An antibody Fv against an RNase H1/viroplasmin domain-containing protein

The target was an RNase H1/viroplasmin domain-containing protein from Bacillota, possibly just one domain of it. The site spanned a helical stretch, the neighbouring loops and adjacent strands.

Target sequence: MAKKKIYAVRKGHKTGLFYTWDECKKAVHGYSGAEYKGFLTKEEAEAFLNIGAAKIITNKNSSRQQLV

Starting Fv: VH: EVQLVESGGGLVQPGGSLRLSCAASGFTVSSYNMHWVRQAPGKGLEWVSAIWDGDGNTYYADSVKGRFTISRDNSKNTLYLQMNSLRAEDTAVYYCAREGYDEDLGNSYGLVWGQGTLVTVSS VL: DIQMTQSPSSLSASVGDRVTITCQASQDFNLPLNWYQQKPGKAPKLLIYDADNLETGVPSRFSGSGSGTDFTFTISSLQPEDIATYYCQQEDVRSFTFGQGTKVEIK

The two are predicted to dock like this:
């Protein structure tokens, strides 16, 4: 099965996951300070978006914690 | 058949100007990102400029910013490179190129090239 | 901007040999990487796009692999018509960056 890259845009005109290079390019071209990267898995792409965006200090140890 | 035919190259003095043309056939020039890439004699490939499909946003290599202008004329299906304030280091073969397209992936990759036109900047 | 370091700068091999060329990106953005063949006096021709996709009409002896920062281009069995300079090229939104090229010759 051919690998398909997933592009995560953390800063751009549109943010989120994009499943083609053309969509990623459109989301970021002309945007000063754009942040984006390609990934082989959806999990890694989501981590790039969520970990970079969620800056919380949690005092709990379970999956019931909310990310902001 | 996709074809790109560059013209307008020649000998020009430093400080001079030249306009390159790229006649496109087999596709609509405004529907694709279009590029200029150059190659100095005996050297590698150097990307110069791009114009985006649709909105026509332009991008330039630092070495040419402020001196070169990429444009297109959709009625003639033609891409242009206006080169001003030419320097000896601008001597190169200039290629017109279109981004390729893979219908199965629904995505554009790489470049499809014209034959090139030689620009020589010399006193 | 991403810089591309291509290796080797030249090589000489016999017909039938396996030839390998590498390209390394200065930063790990994992953006599309392409390979071109340029024969003397001719325009470059796309062989491989997005690391490992063979362009239509390109012989199957050509292949590519890699991701992240490290990419490889292979000719499984070198033929006389493969004498050329080969370039990798990293796509980005605002620009394209080419490797410096690898000249391939037949012994």

Antibody residues are marked HC (heavy chain) or LC (light chain) and numbered sequentially along each chain; unmarked residues are the target's. Initially, HC faced D22, K25, K26 and H29, while LC covered W21, Y36 and their surroundings. All structures and outcomes here are model predictions, and experiments might show something different.

1. The first mutant changed F to V at LC position 29, whose backbone hydrogen-bonded to that of G38. It was predicted to improve binding and became the current lead. The hydrogen bond persisted, as it needs no particular side chain, so the contacts did not explain the gain.

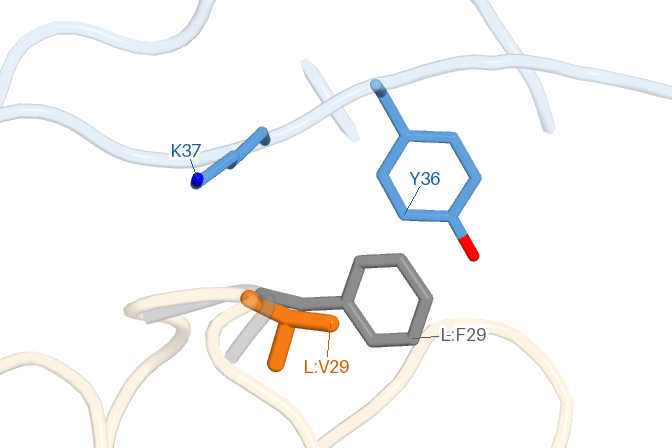
LC F to V at position 29 beside Y36 and K37, with the old side chain gray, the new one orange and target residues blue. These views use one predicted model apiece and draw its polar contacts as dashes; a bond that most other predictions lack is treated as absent in the text.

2. HC took N to L at position 57 and Y to F at 59, both against H29; LC took N to E at 30, which touched K5 and G38, and D to L at 50, the salt-bridge partner of K5. Predicted binding was greatly reduced, with no reliable pose. Losing a hydroxyl and a salt bridge together may have contributed.

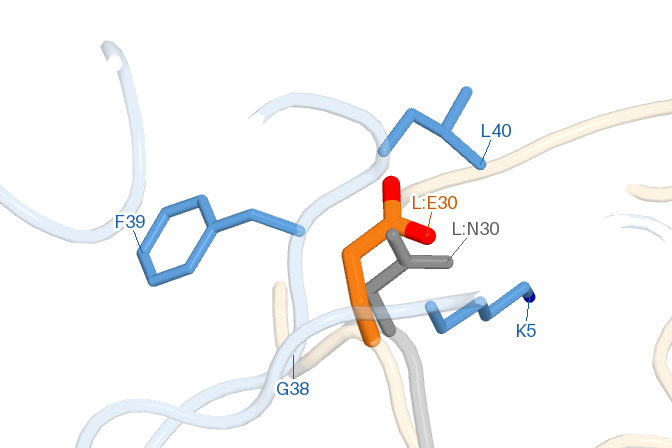
LC N to E at position 30, with K5, G38, F39 and L40.

3. This mutant changed N to Y at HC position 57, against H29, and G to K at HC 106, which grazed D22. The modelled interface improved, and both changes were carried forward. The tyrosine covered G30 as well as H29, while the lysine remained peripheral. Broader packing or charge attraction could have helped.

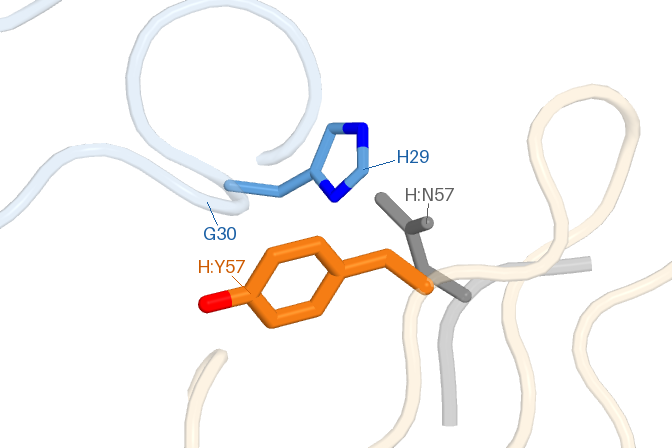
HC N to Y at position 57, with H29 and G30.

4. HC received Y to E at position 59 and S to Y at 108, replacing hydrogen-bond partners of the G30 backbone and K25. LC received N to L at 30, beside K5 and G38, and E to S at 91, which packed and hydrogen-bonded with W21. The mutant scored far below the current lead. No dependable pose emerged, perhaps because polar contacts were disturbed on both chains.

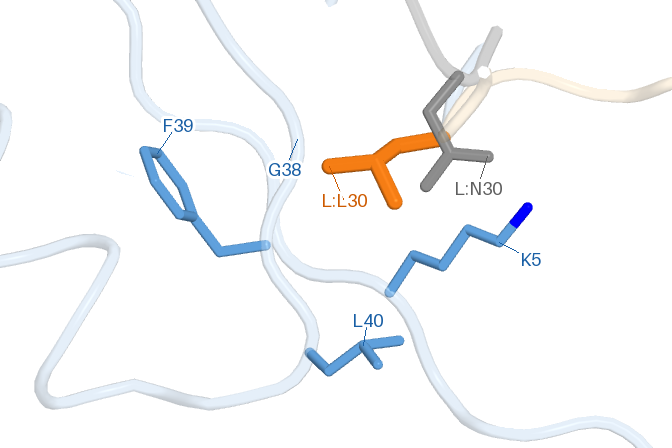
LC N to L at position 30, with K5, G38, F39 and L40.

5. S to G at HC position 108 removed the hydroxyl bonded to K25, and L to F at LC 31 enlarged a residue lying on Y7, W21 and Y36. Predicted binding was essentially unchanged, and the current lead stayed. The glycine backbone hydrogen-bonded to D22, and the phenylalanine exchanged Y7 for K37, so gains may have offset losses.

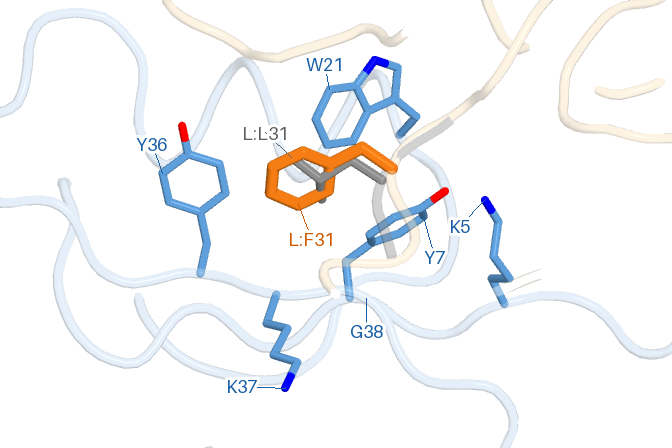
LC L to F at position 31, with Y7, W21, Y36 and K37.

6. The HC changes were N to Q at position 33, Y to R at 59 and S to L at 108, which respectively grazed K25, bonded to G30 and bonded to K25. LC took N to P at 30, whose backbone bonded to K5. The modelled interface deteriorated severely, leaving no trustworthy pose. Proline's constrained backbone and leucine's lack of a hydroxyl were possible causes.

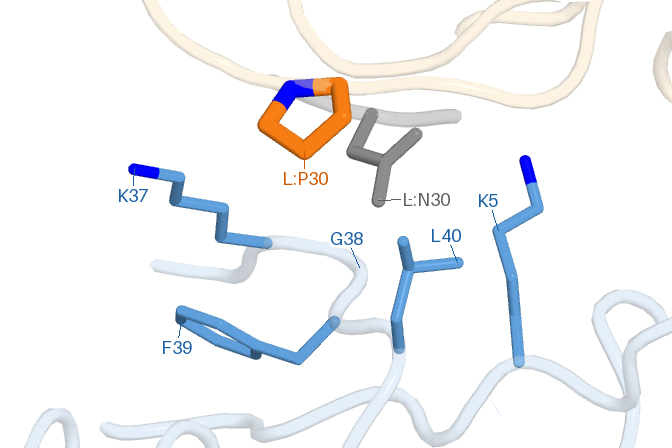
LC N to P at position 30, laid onto the earlier pose, with K5, K37 and G38.

7. Y to S at HC position 101, barely in reach of D22, accompanied three LC changes: N to G at 30 by K5 and G38, E to F at 91 on W21, and V to T at 93, nestled among W21, K25, V28, H29 and Y36. These were expected to reduce affinity sharply, and the pose was uncertain. Plausibly, a polar hydroxyl suited that pocket poorly, and phenylalanine could not replace the hydrogen bond to W21.

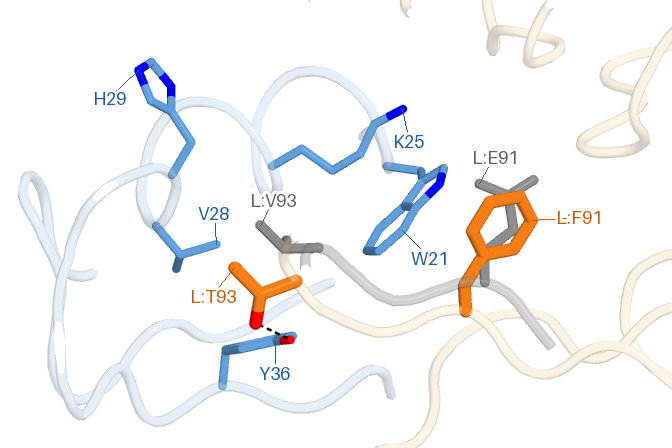
LC V to T at position 93 and E to F at 91, with W21, K25, V28, H29 and Y36.

8. Y to D at HC position 101 replaced only the ring that skimmed D22. The mutant scored level with the current lead and was not kept. The aspartate made no stable contact, although HC Y109 now packed on W21. The original ring probably contributed little.

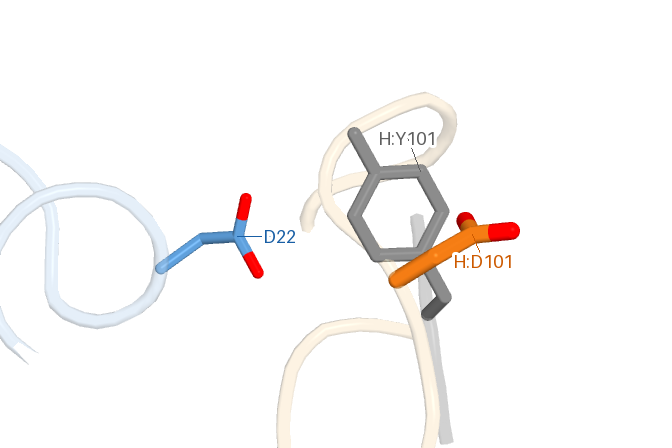
HC Y to D at position 101, with D22.

9. LC took D to G at position 92, which hydrogen-bonded to Y36, and R to D at 94, loosely near Y31, A34 and Y36. The pair was predicted to impair binding. The pose shifted: LC D94 bonded to the G30 backbone, LC G92 merely brushed W21, and HC Y57 left G30. Losing the Y36 bond may have outweighed the new one.

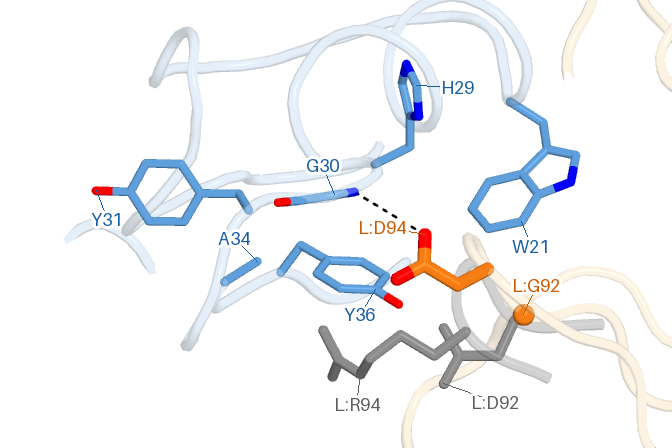
LC R to D at position 94 and D to G at 92, with W21, G30, Y31 and Y36.

10. HC took Y to L at position 57, over H29 and G30; N to D at 107, bonded to the W21 and D22 backbones; and S to T at 108, bonded to K25. LC took R to E at 94, loosely by Y31, A34 and Y36. The set was expected to enhance affinity and became the current lead. HC D107 kept its backbone bonds, packed on T20 and W21, and formed a salt bridge with K4. HC T108 held K25 and added packing on D22, while HC L57 retained only H29. LC E94 reached H29 and the G30 backbone. Added acids probably suited this lysine-rich target, though no change was tested alone.

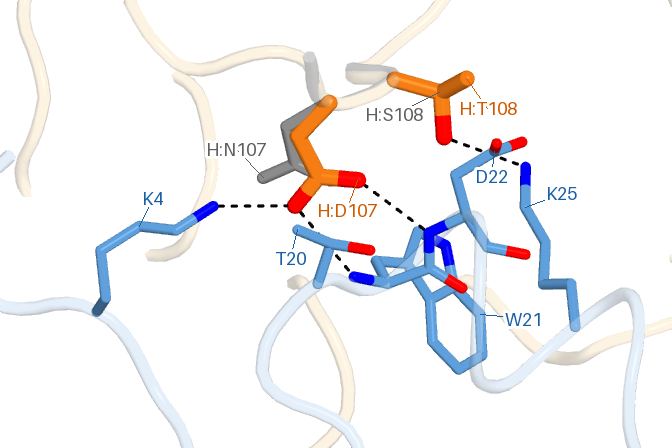
HC N to D at position 107 and S to T at 108, with K4, T20, W21, D22 and K25, the old binder laid onto the new pose.

11. Y to L at HC position 59, hydrogen-bonded to H29 and G30, was paired with N to S at LC 30, packed on K5 and G38. Predicted binding fell steeply, with no convincing pose. Leucine cannot make those side-chain bonds, and serine offers less packing surface; either could have mattered.

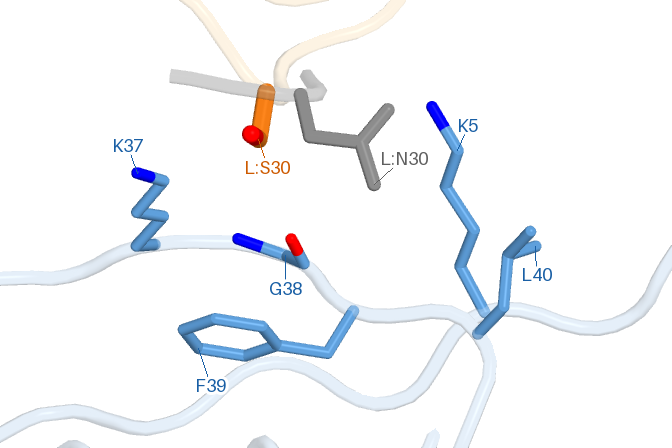
LC N to S at position 30, with K5, K37 and G38.

12. Four LC changes surrounded W21 and Y36: L to E at position 31, which packed on both; P to W at 32, on W21; D to W at 92, bonded to Y36; and V to L at 93, in the pocket. The mutant scored far lower and could not be placed confidently. Added bulk and a charge against aromatic rings probably disrupted the fit.

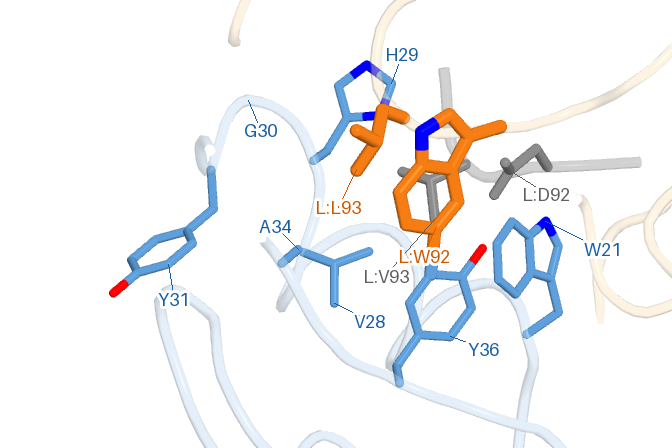
LC V to L at position 93 and D to W at 92, with W21, V28, H29 and Y36.

13. LC took N to D at position 30, against K5 and G38, and V to F at 93, in the pocket between W21, H29 and Y36. The modelled interface deteriorated greatly. The aspartate bonded to the G38 backbone and the phenylalanine kept valine's neighbours, but the pose moved. HC lost contacts with K25, H29 and G30, and although HC D53 gained K26, both it and HC E99 approached the like-charged D22. The larger ring may have levered the antibody aside.

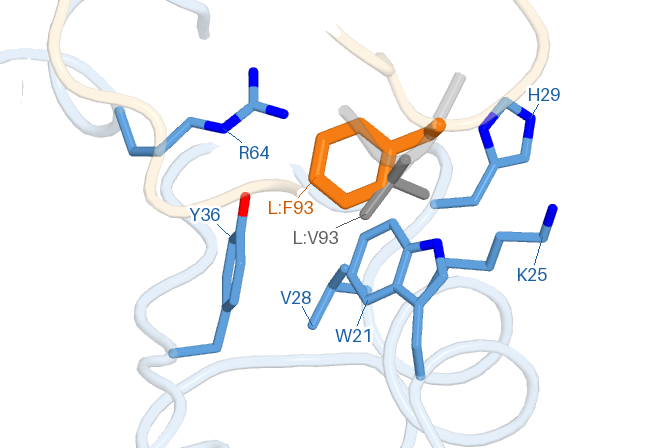
LC V to F at position 93, with W21, K25, V28, H29 and Y36.

14. HC took Y to F at position 59, bonded to H29 and G30; L to F at 105, grazing K4 and T20; and D to E at 107, paired with K4. LC took L to N at 31, on Y7, W21 and Y36. Predicted binding was reduced. HC F105 packed along A2 to K4, HC E107 kept the salt bridge and LC N31 bonded to Y36. However, HC F59 lost both hydrogen bonds, and the Y7 contact and the HC T108 bond to K25 disappeared, which probably cost more.

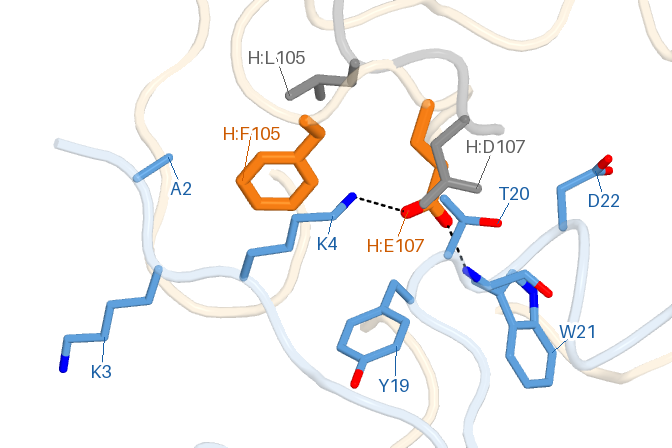
HC D to E at position 107 and L to F at 105, with A2, K3, K4, T20 and W21.

15. N to D at LC position 30, on K5 and G38, came with E to H at LC 94, which touched H29 and G30. The mutant scored below the current lead. The aspartate gained a salt bridge with K5, but the histidine made no lasting contact, suggesting that the new ion pair did not compensate.

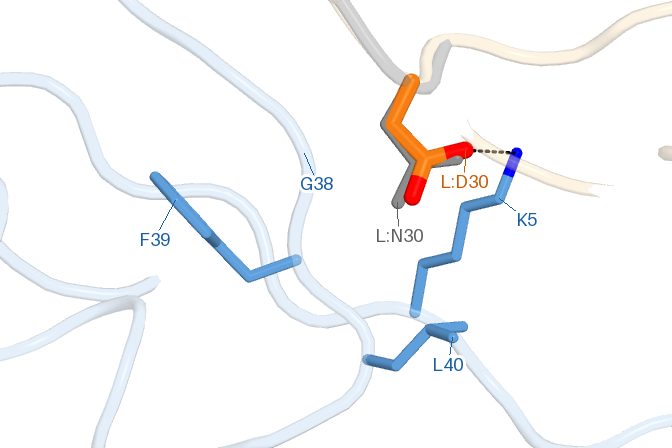
LC N to D at position 30, with K5 and G38, the old binder laid onto the new pose.

16. D to E at LC position 28 lengthened the salt-bridge partner of K37. Predicted binding was about the same, so the current lead stood. The glutamate simply packed on K37, and LC N30 slipped off K5. The salt bridge was apparently dispensable.

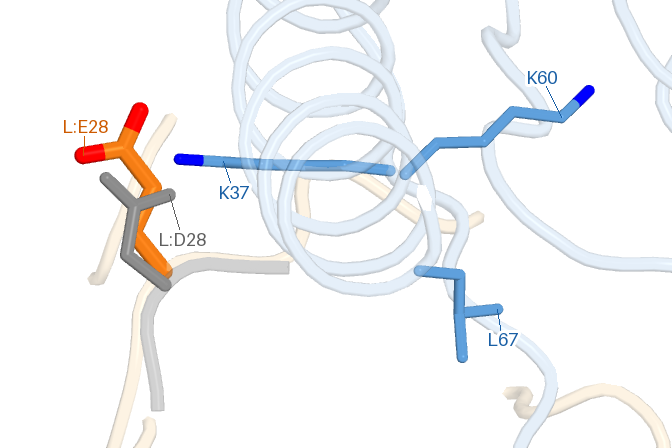
LC D to E at position 28, with K37, K60 and L67.

17. W to Q at HC position 52 removed a ring lying across K25, K26 and H29. The mutant scored much like the current lead and was not adopted. Glutamine only skimmed H29, and HC Y59 lost its bond to that residue. The contacts did not explain this tolerance.

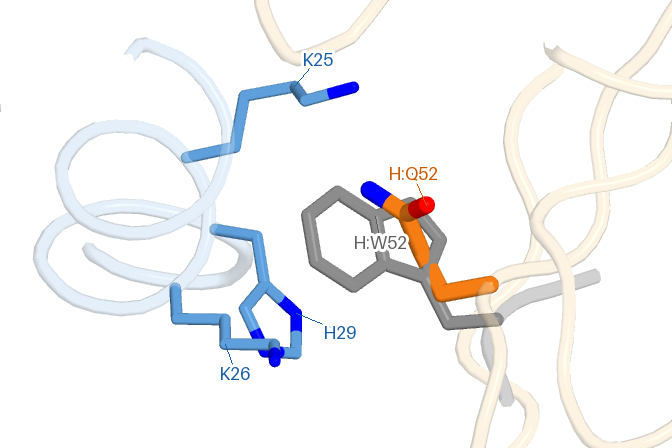
HC W to Q at position 52, with K25, K26 and H29.

The best design was mutant 10, predicted to bind far better than the start, with a confidently modelled interface. It differed at LC V29 and E94, and at HC L57, K106, D107 and T108.

Final Fv: VH: EVQLVESGGGLVQPGGSLRLSCAASGFTVSSYNMHWVRQAPGKGLEWVSAIWDGDGLTYYADSVKGRFTISRDNSKNTLYLQMNSLRAEDTAVYYCAREGYDEDLKDTYGLVWGQGTLVTVSS VL: DIQMTQSPSSLSASVGDRVTITCQASQDVNLPLNWYQQKPGKAPKLLIYDADNLETGVPSRFSGSGSGTDFTFTISSLQPEDIATYYCQQEDVESFTFGQGTKVEIK

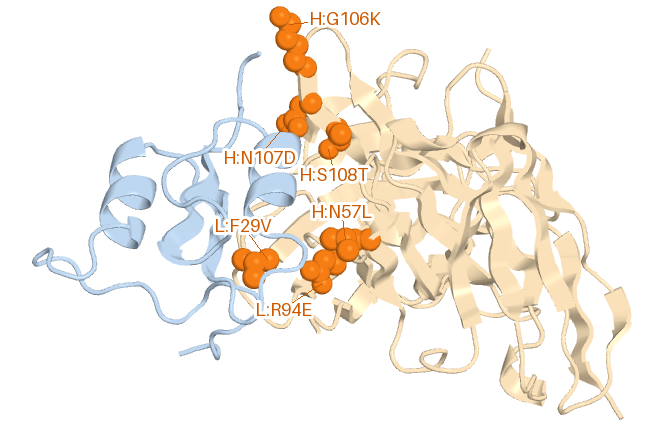
The final complex, with the target pale blue, the binder pale orange and changed side chains as orange spheres.

The predictions favored compact nonpolar side chains against W21 and Y36, supplied by LC L31, P32 and V93, with LC E91 and D92 hydrogen-bonding to those rings. Around this centre they favored acids facing lysines: HC D107 at K4, LC D50 at K5 and HC E99 at K25, supported by a small hydroxyl side chain at HC 108. The H29 and G30 loop suited hydrogen-bonding partners, HC Y59 and LC E94. Valine was preferred to phenylalanine at LC 29, while HC 52, HC 101 and LC 28 each tolerated a substitution.

The predictions argued against enlarging LC V93, stripping the bonds to W21 and Y36, or pushing acids toward D22. Every mutant that replaced HC Y59 or LC N30 scored lower, so both are best kept, although neither was ever changed alone.